The target is a helix-turn-helix domain protein from Acidobacteria bacterium ADurb.Bin051.

Target sequence: MTAHLEPWIVTLQAFAGMVDLSHRTIANDLTARDRSRRARWPEFRKVGRRWLTTTDAIRAWHDAIDPASLSPAVARAIERAKAS

Starting nanobody binder, numbered sequentially rather than by an antibody scheme: EVQLVESGGGLVQAGDSLRLSCTASGRTDDIFATAWFRQAPGKEREFVSVIIPDLDRIDYADSVRGRFSISADSAKNTVYLQMNSLKPEDTAVYYCAVAGMVRLDGLRRPSQYSHWGQGTQVTVSS

In silico complex, binder last:
């Protein structure tokens, strides 16, 4: 078992930039009562006033949605997180 | 898309104080961590301090702990470095840097930061 380095912490704003959407659009889904809207996105947690996710959560989300449609920005973020 | 402007550097005598400012513009909502680094002639860039306001997280290099203080004014998109009891060894170009994603165990590494200011010179004479 390889030693697991901590994943990178990614703000909602940084993630929104990776998928070329307004962070406000994603935030509206994250706060929706409708579970299907929240399920559109990686797992986020609200810490203080900021929504945060991790590169592990983004990878899991991307793999689950469409593994053939990898955004270049998301791919670069995932690869940066793997490098030491 | 993020631009950083440092200010507040200058020539001072040992024991004096200076306050550096790092003002961000552009996509400032992308900023999660803001750090100060410094580089003296002939030396590698050295971590000075970092703040992650949303996590109430602050760290200092041992060489400046107790003398320097980092703070943020989110309304002005500005991070400050208050430098007290300055020593000749503090002479360097000071850079601010920002990141929208970080590893918490790597905050002292320059490679964590995506955007850098041009730097401001601090010179402390004896």
């Amino acid at each position: 078992m390889t030693a697991h380095l901590e994943p990178w912490i990614v703000t909602l704003q940084a993630f929104a930039g990776m998928v070329d959407l307004s962070h406000r659009t994603i935030a509206n889904d994250l706060t929706a009562r409708d579970r299907s809207r929240r399920a559109r996105w990686p797992e986020f947690r609200k810490v203080g006033r900021r929504w945060l996710t991790t590169t592990d959560a983004i990878r899991a989300w991307h793999d689950a949605i469409d593994p053939a449609s990898l955004s270049p920005a998301v791919a670069r973020a995932i690869e940066r997180a793997k490098a030491s | 898309e993020v631009q950083l402007v440092e200010s507040g550097g200058g020539l001072v005598q040992a024991g004096d104080s200076l306050r550096l400012s790092c003002t961000a513009s552009g996509r400032t909502d992308d900023i999660f961590a803001t750090a100060w680094f410094r580089q003296a002639p002939g030396k590698e860039r050295e971590f000075v301090s970092v703040i992650i306001p949303d996590l109430d997280r602050i760290d200092y290099a041992d060489s400046v702990r107790g003398r320097f203080s980092i703070s943020a004014d989110s309304a002005k998109n500005t991070v400050y470095l208050q430098m007290n009891s300055l020593k000749p060894e503090d002479t360097a170009v000071y850079y601010c840097a920002v990141a929208g994603m970080v590893r918490l165990d790597g905050l002292r590494r320059p490679s964590q930061y995506s955007h850098w200011g041009q730097g401001t010179q601090v010179t402390v004479s004896s």

All structures and binding effects described here are computed, not measured.

## Mutant 1: F32Y

F32Y adds a hydroxyl to a CDR1 ring of the binder that rests against target residues I9, T11 and L52. The mutant underperforms the starting design in silico by a wide margin. It cannot be placed reliably on the target, so its contacts are unknown. A plausible reading is that this largely nonpolar patch has no room for the hydroxyl, or no hydrogen-bond partner to offset burying it.

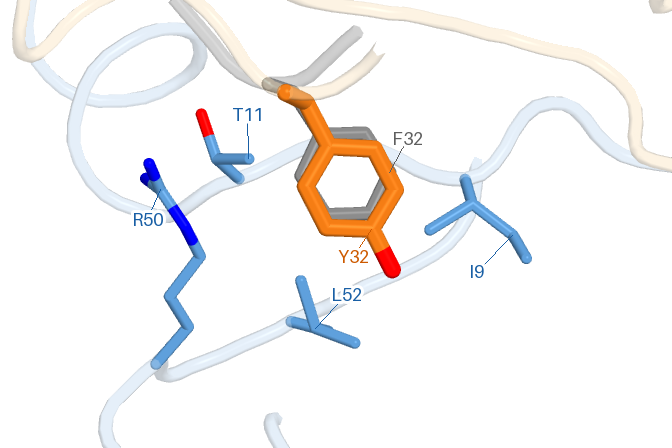
F32Y near target I9, T11, R50 and L52, with the old side chain in gray, the new one in orange and target residues in blue. These views use one predicted model apiece and draw its polar contacts as dashes; only those that persist from model to model count as bonds in the text.

## Mutant 2: D29G

D29G removes the side chain of a binder CDR1 residue whose backbone hydrogen-bonds to target R50. Predicted affinity is essentially unchanged, and the starting design remains the running best. G29 makes the same bond, which probably explains why the carboxylate is dispensable.

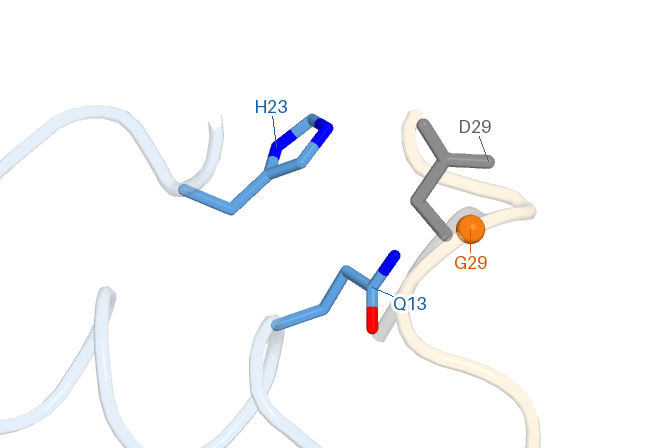
D29G with target Q13 and H23.

## Mutant 3: F32Y and V102T

This mutant pairs F32Y, at the ring contacting target I9, T11 and L52, with V102T in CDR3, where the binder's valine bonds backbone to backbone with I9. The combination is predicted to diminish binding severely. No dependable binding mode emerges. F32Y alone has a similar effect, so the result says little about threonine at position 102.

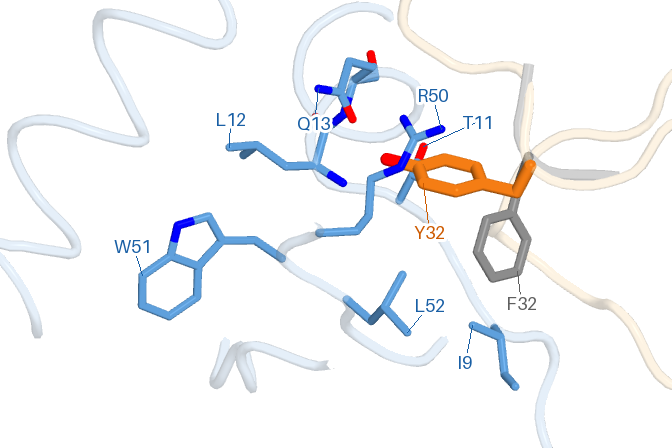
F32Y with target I9, T11, L12, Q13, R50, W51 and L52, the mutant overlaid on the earlier design's pose.

## Mutant 4: F32D

F32D puts a short, acidic side chain in place of the binder ring that lies against target I9, T11 and L52. Predicted affinity is far lower, and the binder's placement becomes uncertain. Aspartate would give up the ring's nonpolar surface and bring a charge beside isoleucine and leucine. Together with F32Y, this suggests a site sensitive to both shape and polarity.

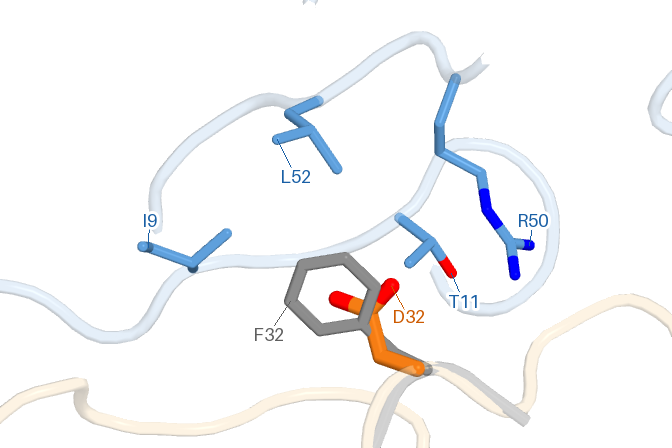
F32D with target I9, T11, R50 and L52.

## Mutant 5: R109F

R109F exchanges a charged CDR3 residue of the binder, which has no persistent contact with the target, for an aromatic one. The mutant performs about as well in silico as the running best and is not kept. F109 does not engage the target either, so its added hydrophobic surface apparently has nothing to pair with.

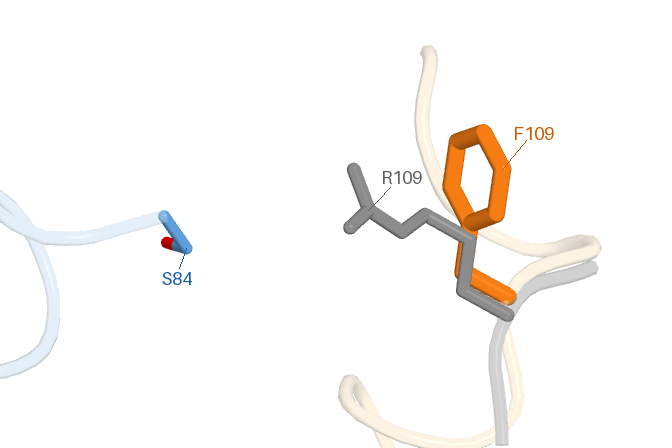
R109F with target S84.

## Mutant 6: R109S

R109S replaces the same noncontacting binder arginine with a small polar residue. Predicted binding hardly moves, and the starting design stays the running best. S109 also forms no lasting contact. Arginine, phenylalanine and serine behave alike, consistent with a position outside the working interface.

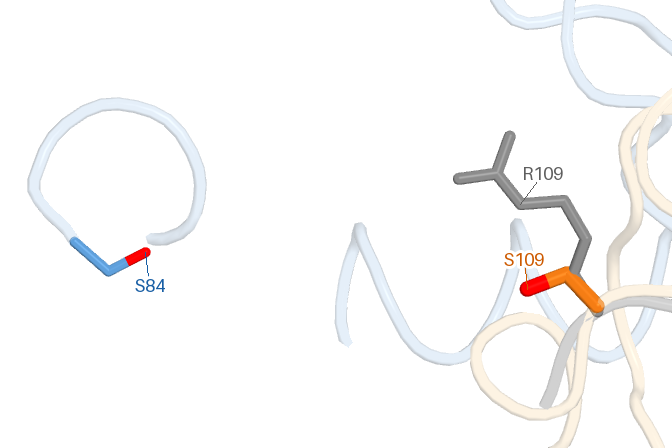
R109S with target S84.

## Mutant 7: R103E

R103E reverses the charge of a binder CDR3 residue that lies along target L5, E6 and W8. The mutation is predicted to diminish binding. The mutant has no well-defined position on the target, leaving the cause to inference. Glutamate could repel target E6, and it lacks the long, flat-ended side chain that lets arginine lie against a tryptophan.

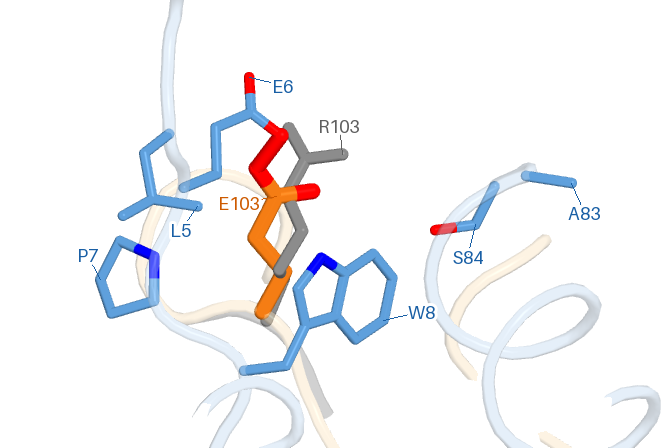
R103E with target L5, E6, P7, W8, A83 and S84.

## Mutant 8: M101L and L104S

Both mutations alter hydrophobic residues in the binder's CDR3: M101 touches target W8, V10 and A77, and L104 touches I9. This mutant falls far below the running best in predicted affinity. No credible complex is obtained. Branched leucine may fit poorly where flexible methionine sits, and serine would cover less of I9, but the two effects cannot be separated.

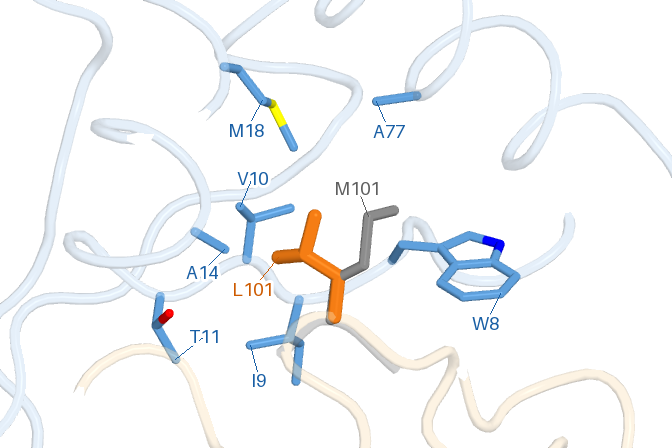
M101L with target W8, I9, V10, T11, A14, M18 and A77, the mutant overlaid on the earlier design's pose.

## Mutant 9: I31V

I31V shortens by one carbon a binder CDR1 residue whose backbone hydrogen-bonds to target R50. The mutant outperforms the starting design in silico and becomes the running best. V31 keeps that bond and adds no contact, so the contacts do not explain the gain. The smaller side chain may let the loop settle more easily.

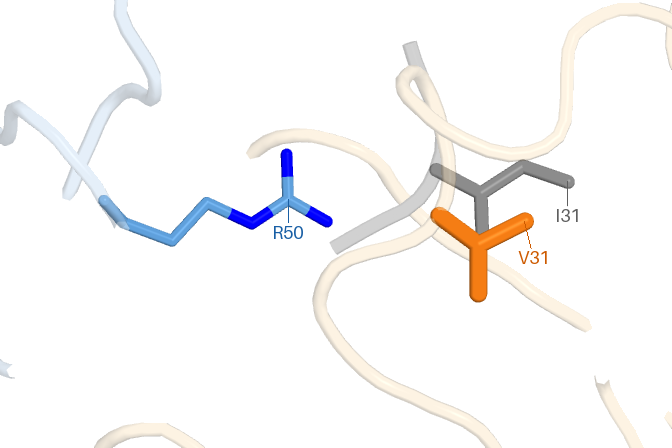
I31V with target R50.

## Mutant 10: D29E

D29E lengthens the acidic side chain at binder position 29, which in the running best touches target Q13 as well as bonding to R50 through its backbone. There is no appreciable change in predicted affinity, and the mutation is not retained. E29 preserves both interactions. As with glycine, the backbone seems to matter more here than the side chain.

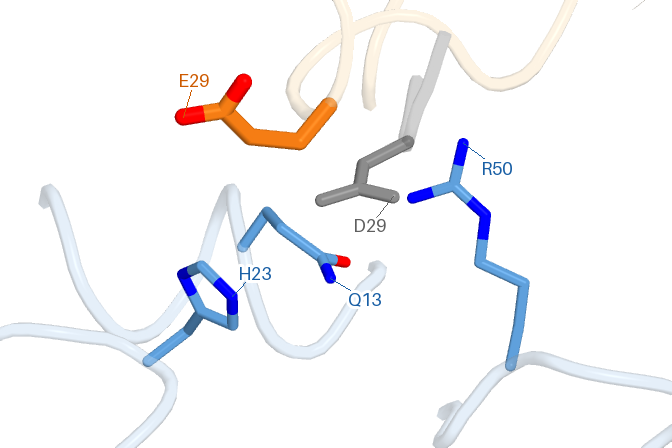
D29E with target Q13, H23 and R50.

## Mutant 11: D105S

D105S removes a negative charge from the binder's CDR3, at a residue that only grazes target E6. The mutation is predicted to boost binding and is carried forward alongside I31V. S105 hydrogen-bonds to E6 through both its backbone and its side chain. Its neighbors join in: binder R103 now bonds to the backbone of E6, and the backbone of binder L104 also bonds to that residue. Replacing a like charge with a small hydrogen-bond donor probably lets this stretch of the loop close around the target glutamate.

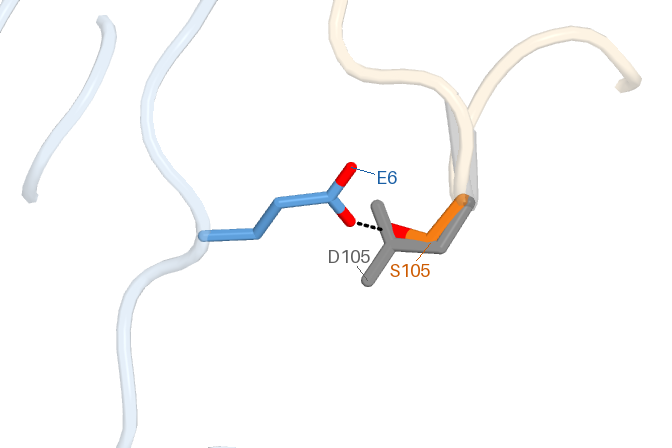
D105S with target E6, the previous binder overlaid on the new pose.

## Mutant 12: F32E and V102Y

F32E introduces an acid where the binder's ring meets target I9, T11 and L52, while V102Y enlarges the residue whose backbone pairs with I9. In silico, the mutant heavily underperforms the running best. Its docking is too uncertain to yield contacts. The loss resembles those of the other position 32 mutants, but neither mutation is tested alone, and the bulky tyrosine could also contribute.

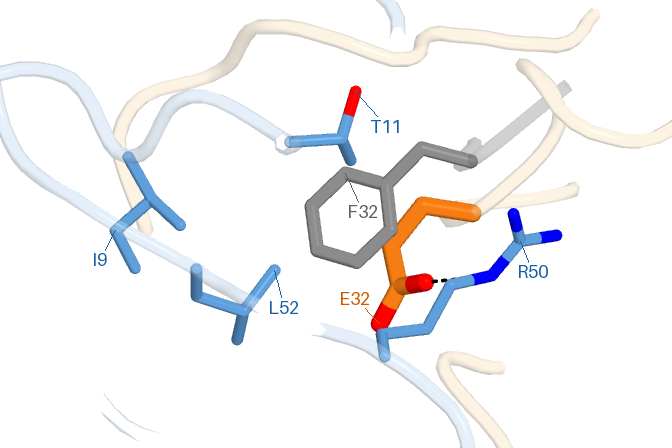
F32E with target I9, T11, R50 and L52.

## Mutant 13: D29S and L104G

D29S changes the binder residue that touches target Q13 and bonds to R50. L104G strips the side chain from a residue that covers target I9 and bonds to E6 through its backbone. Predicted affinity is much lower. S29 keeps its contacts, while G104 retains the E6 bond but loses the contact with I9. Since position 29 tolerates other mutations, lost hydrophobic packing or added flexibility at 104 is the likelier cause, although no mutant isolates it.

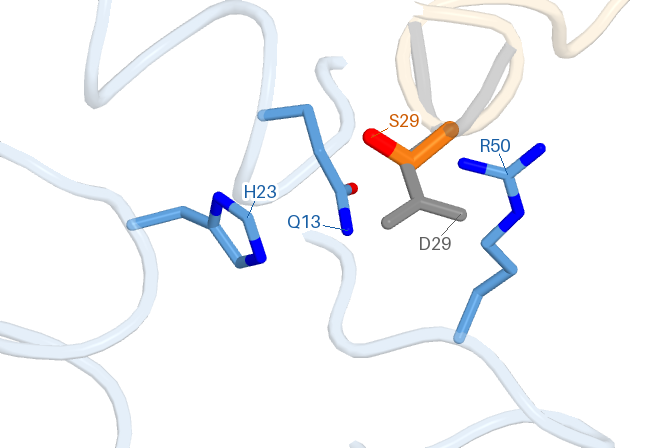
D29S with target Q13, H23 and R50.

## Mutant 14: D29G and G100N

D29G removes the binder side chain next to target Q13, at the residue whose backbone bonds to R50. G100N adds a side chain to a CDR3 glycine whose backbone hydrogen-bonds with target T11. The pair is predicted to boost binding substantially, and both mutations enter the running best.

G29 gives up Q13 but keeps the R50 bond. N100 preserves the T11 bonds and reaches target A14, and binder F32 gains contact with R50. Asparagine may fill space beside A14 and steady the loop. The neutral result for D29G in mutant 2 points toward G100N, but that test used an earlier background, and the two mutations may act together.

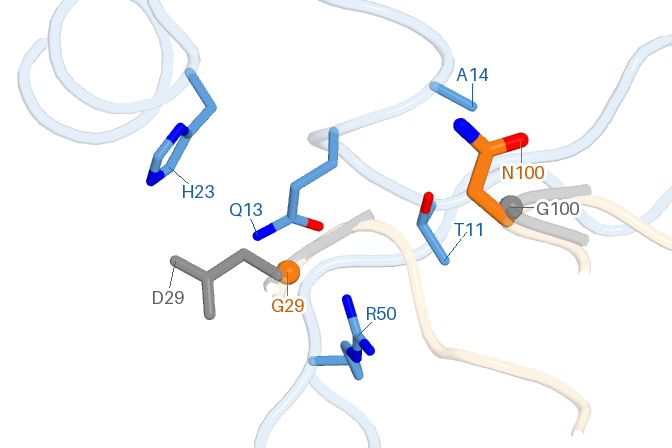
G100N and D29G with target T11, Q13, A14, H23 and R50.

## Mutant 15: D30N

D30N neutralizes a binder CDR1 residue that makes only glancing contact with target Q13. The mutant is on a par with the running best in silico and is not adopted. N30 brushes Q13 and A14, contacts that are probably too peripheral for the charge to matter.

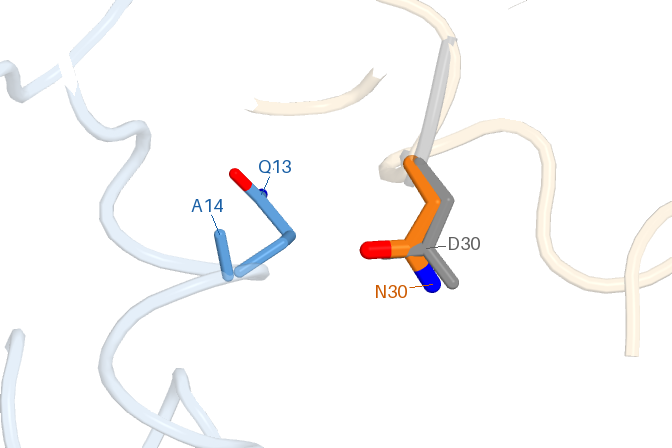
D30N with target Q13 and A14.

## Mutant 16: F32Y and Q112T

F32Y adds a hydroxyl to the binder ring that now contacts target I9, T11, R50 and L52. Q112T shortens a CDR3 residue that rests on target W8. Predicted affinity drops sharply, and the running best stands. The complex is again poorly defined. Given mutant 1, F32Y could account for the loss, which leaves the effect of Q112T unresolved.

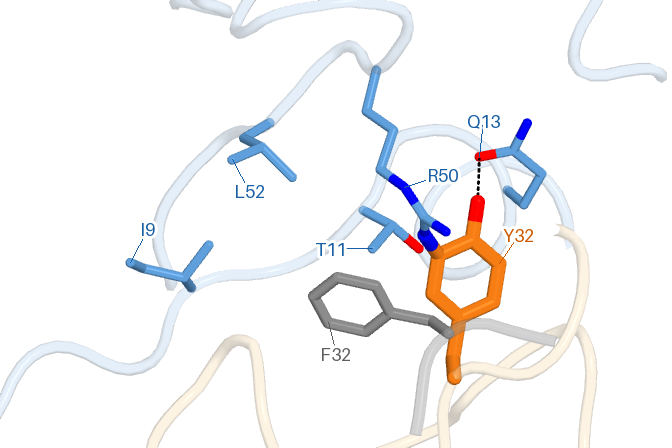
F32Y with target I9, T11, Q13, R50 and L52.

## Final design

The best design overall is mutant 14, which carries D29G, I31V, G100N and D105S. It far outperforms the starting design in silico, and its interface is predicted with confidence.

Final sequence: EVQLVESGGGLVQAGDSLRLSCTASGRTGDVFATAWFRQAPGKEREFVSVIIPDLDRIDYADSVRGRFSISADSAKNTVYLQMNSLKPEDTAVYYCAVANMVRLSGLRRPSQYSHWGQGTQVTVSS

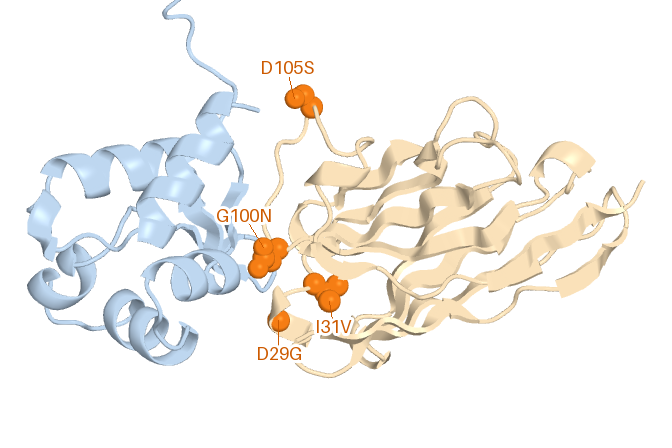
The whole final complex, with the target in pale blue, the binder in pale orange and side chains that differ from the start as orange spheres.

## What the target wants from a binder

The predictions favor a CDR3 that runs along the target's I9 to T11 strand, with binder residues 100 and 102 making backbone hydrogen bonds. Hydrophobic side chains flank this pairing: binder M101 meets target W8, V10 and M18, and binder L104 covers I9. Both are best kept, although they are changed only in double mutants. Asparagine at binder position 100 extends the interface to target A14.

Around target E6, the predictions favor hydrogen-bond donors and disfavor acids. Serine suits binder position 105, and arginine suits 103, where it also lies against target W8 and bonds to the backbones of A81 and S84.

In CDR1, the preference is for phenylalanine at 32, against target I9, T11, R50 and L52. Every mutant with tyrosine or an acid there has far lower predicted affinity. Target R50 is held by the backbones of binder residues 29 and 31, with valine preferred to isoleucine at 31, and by a salt bridge from binder D54, which is untested. Binder positions 29, 30 and 109 appear tolerant, with little predicted gain from changing them alone.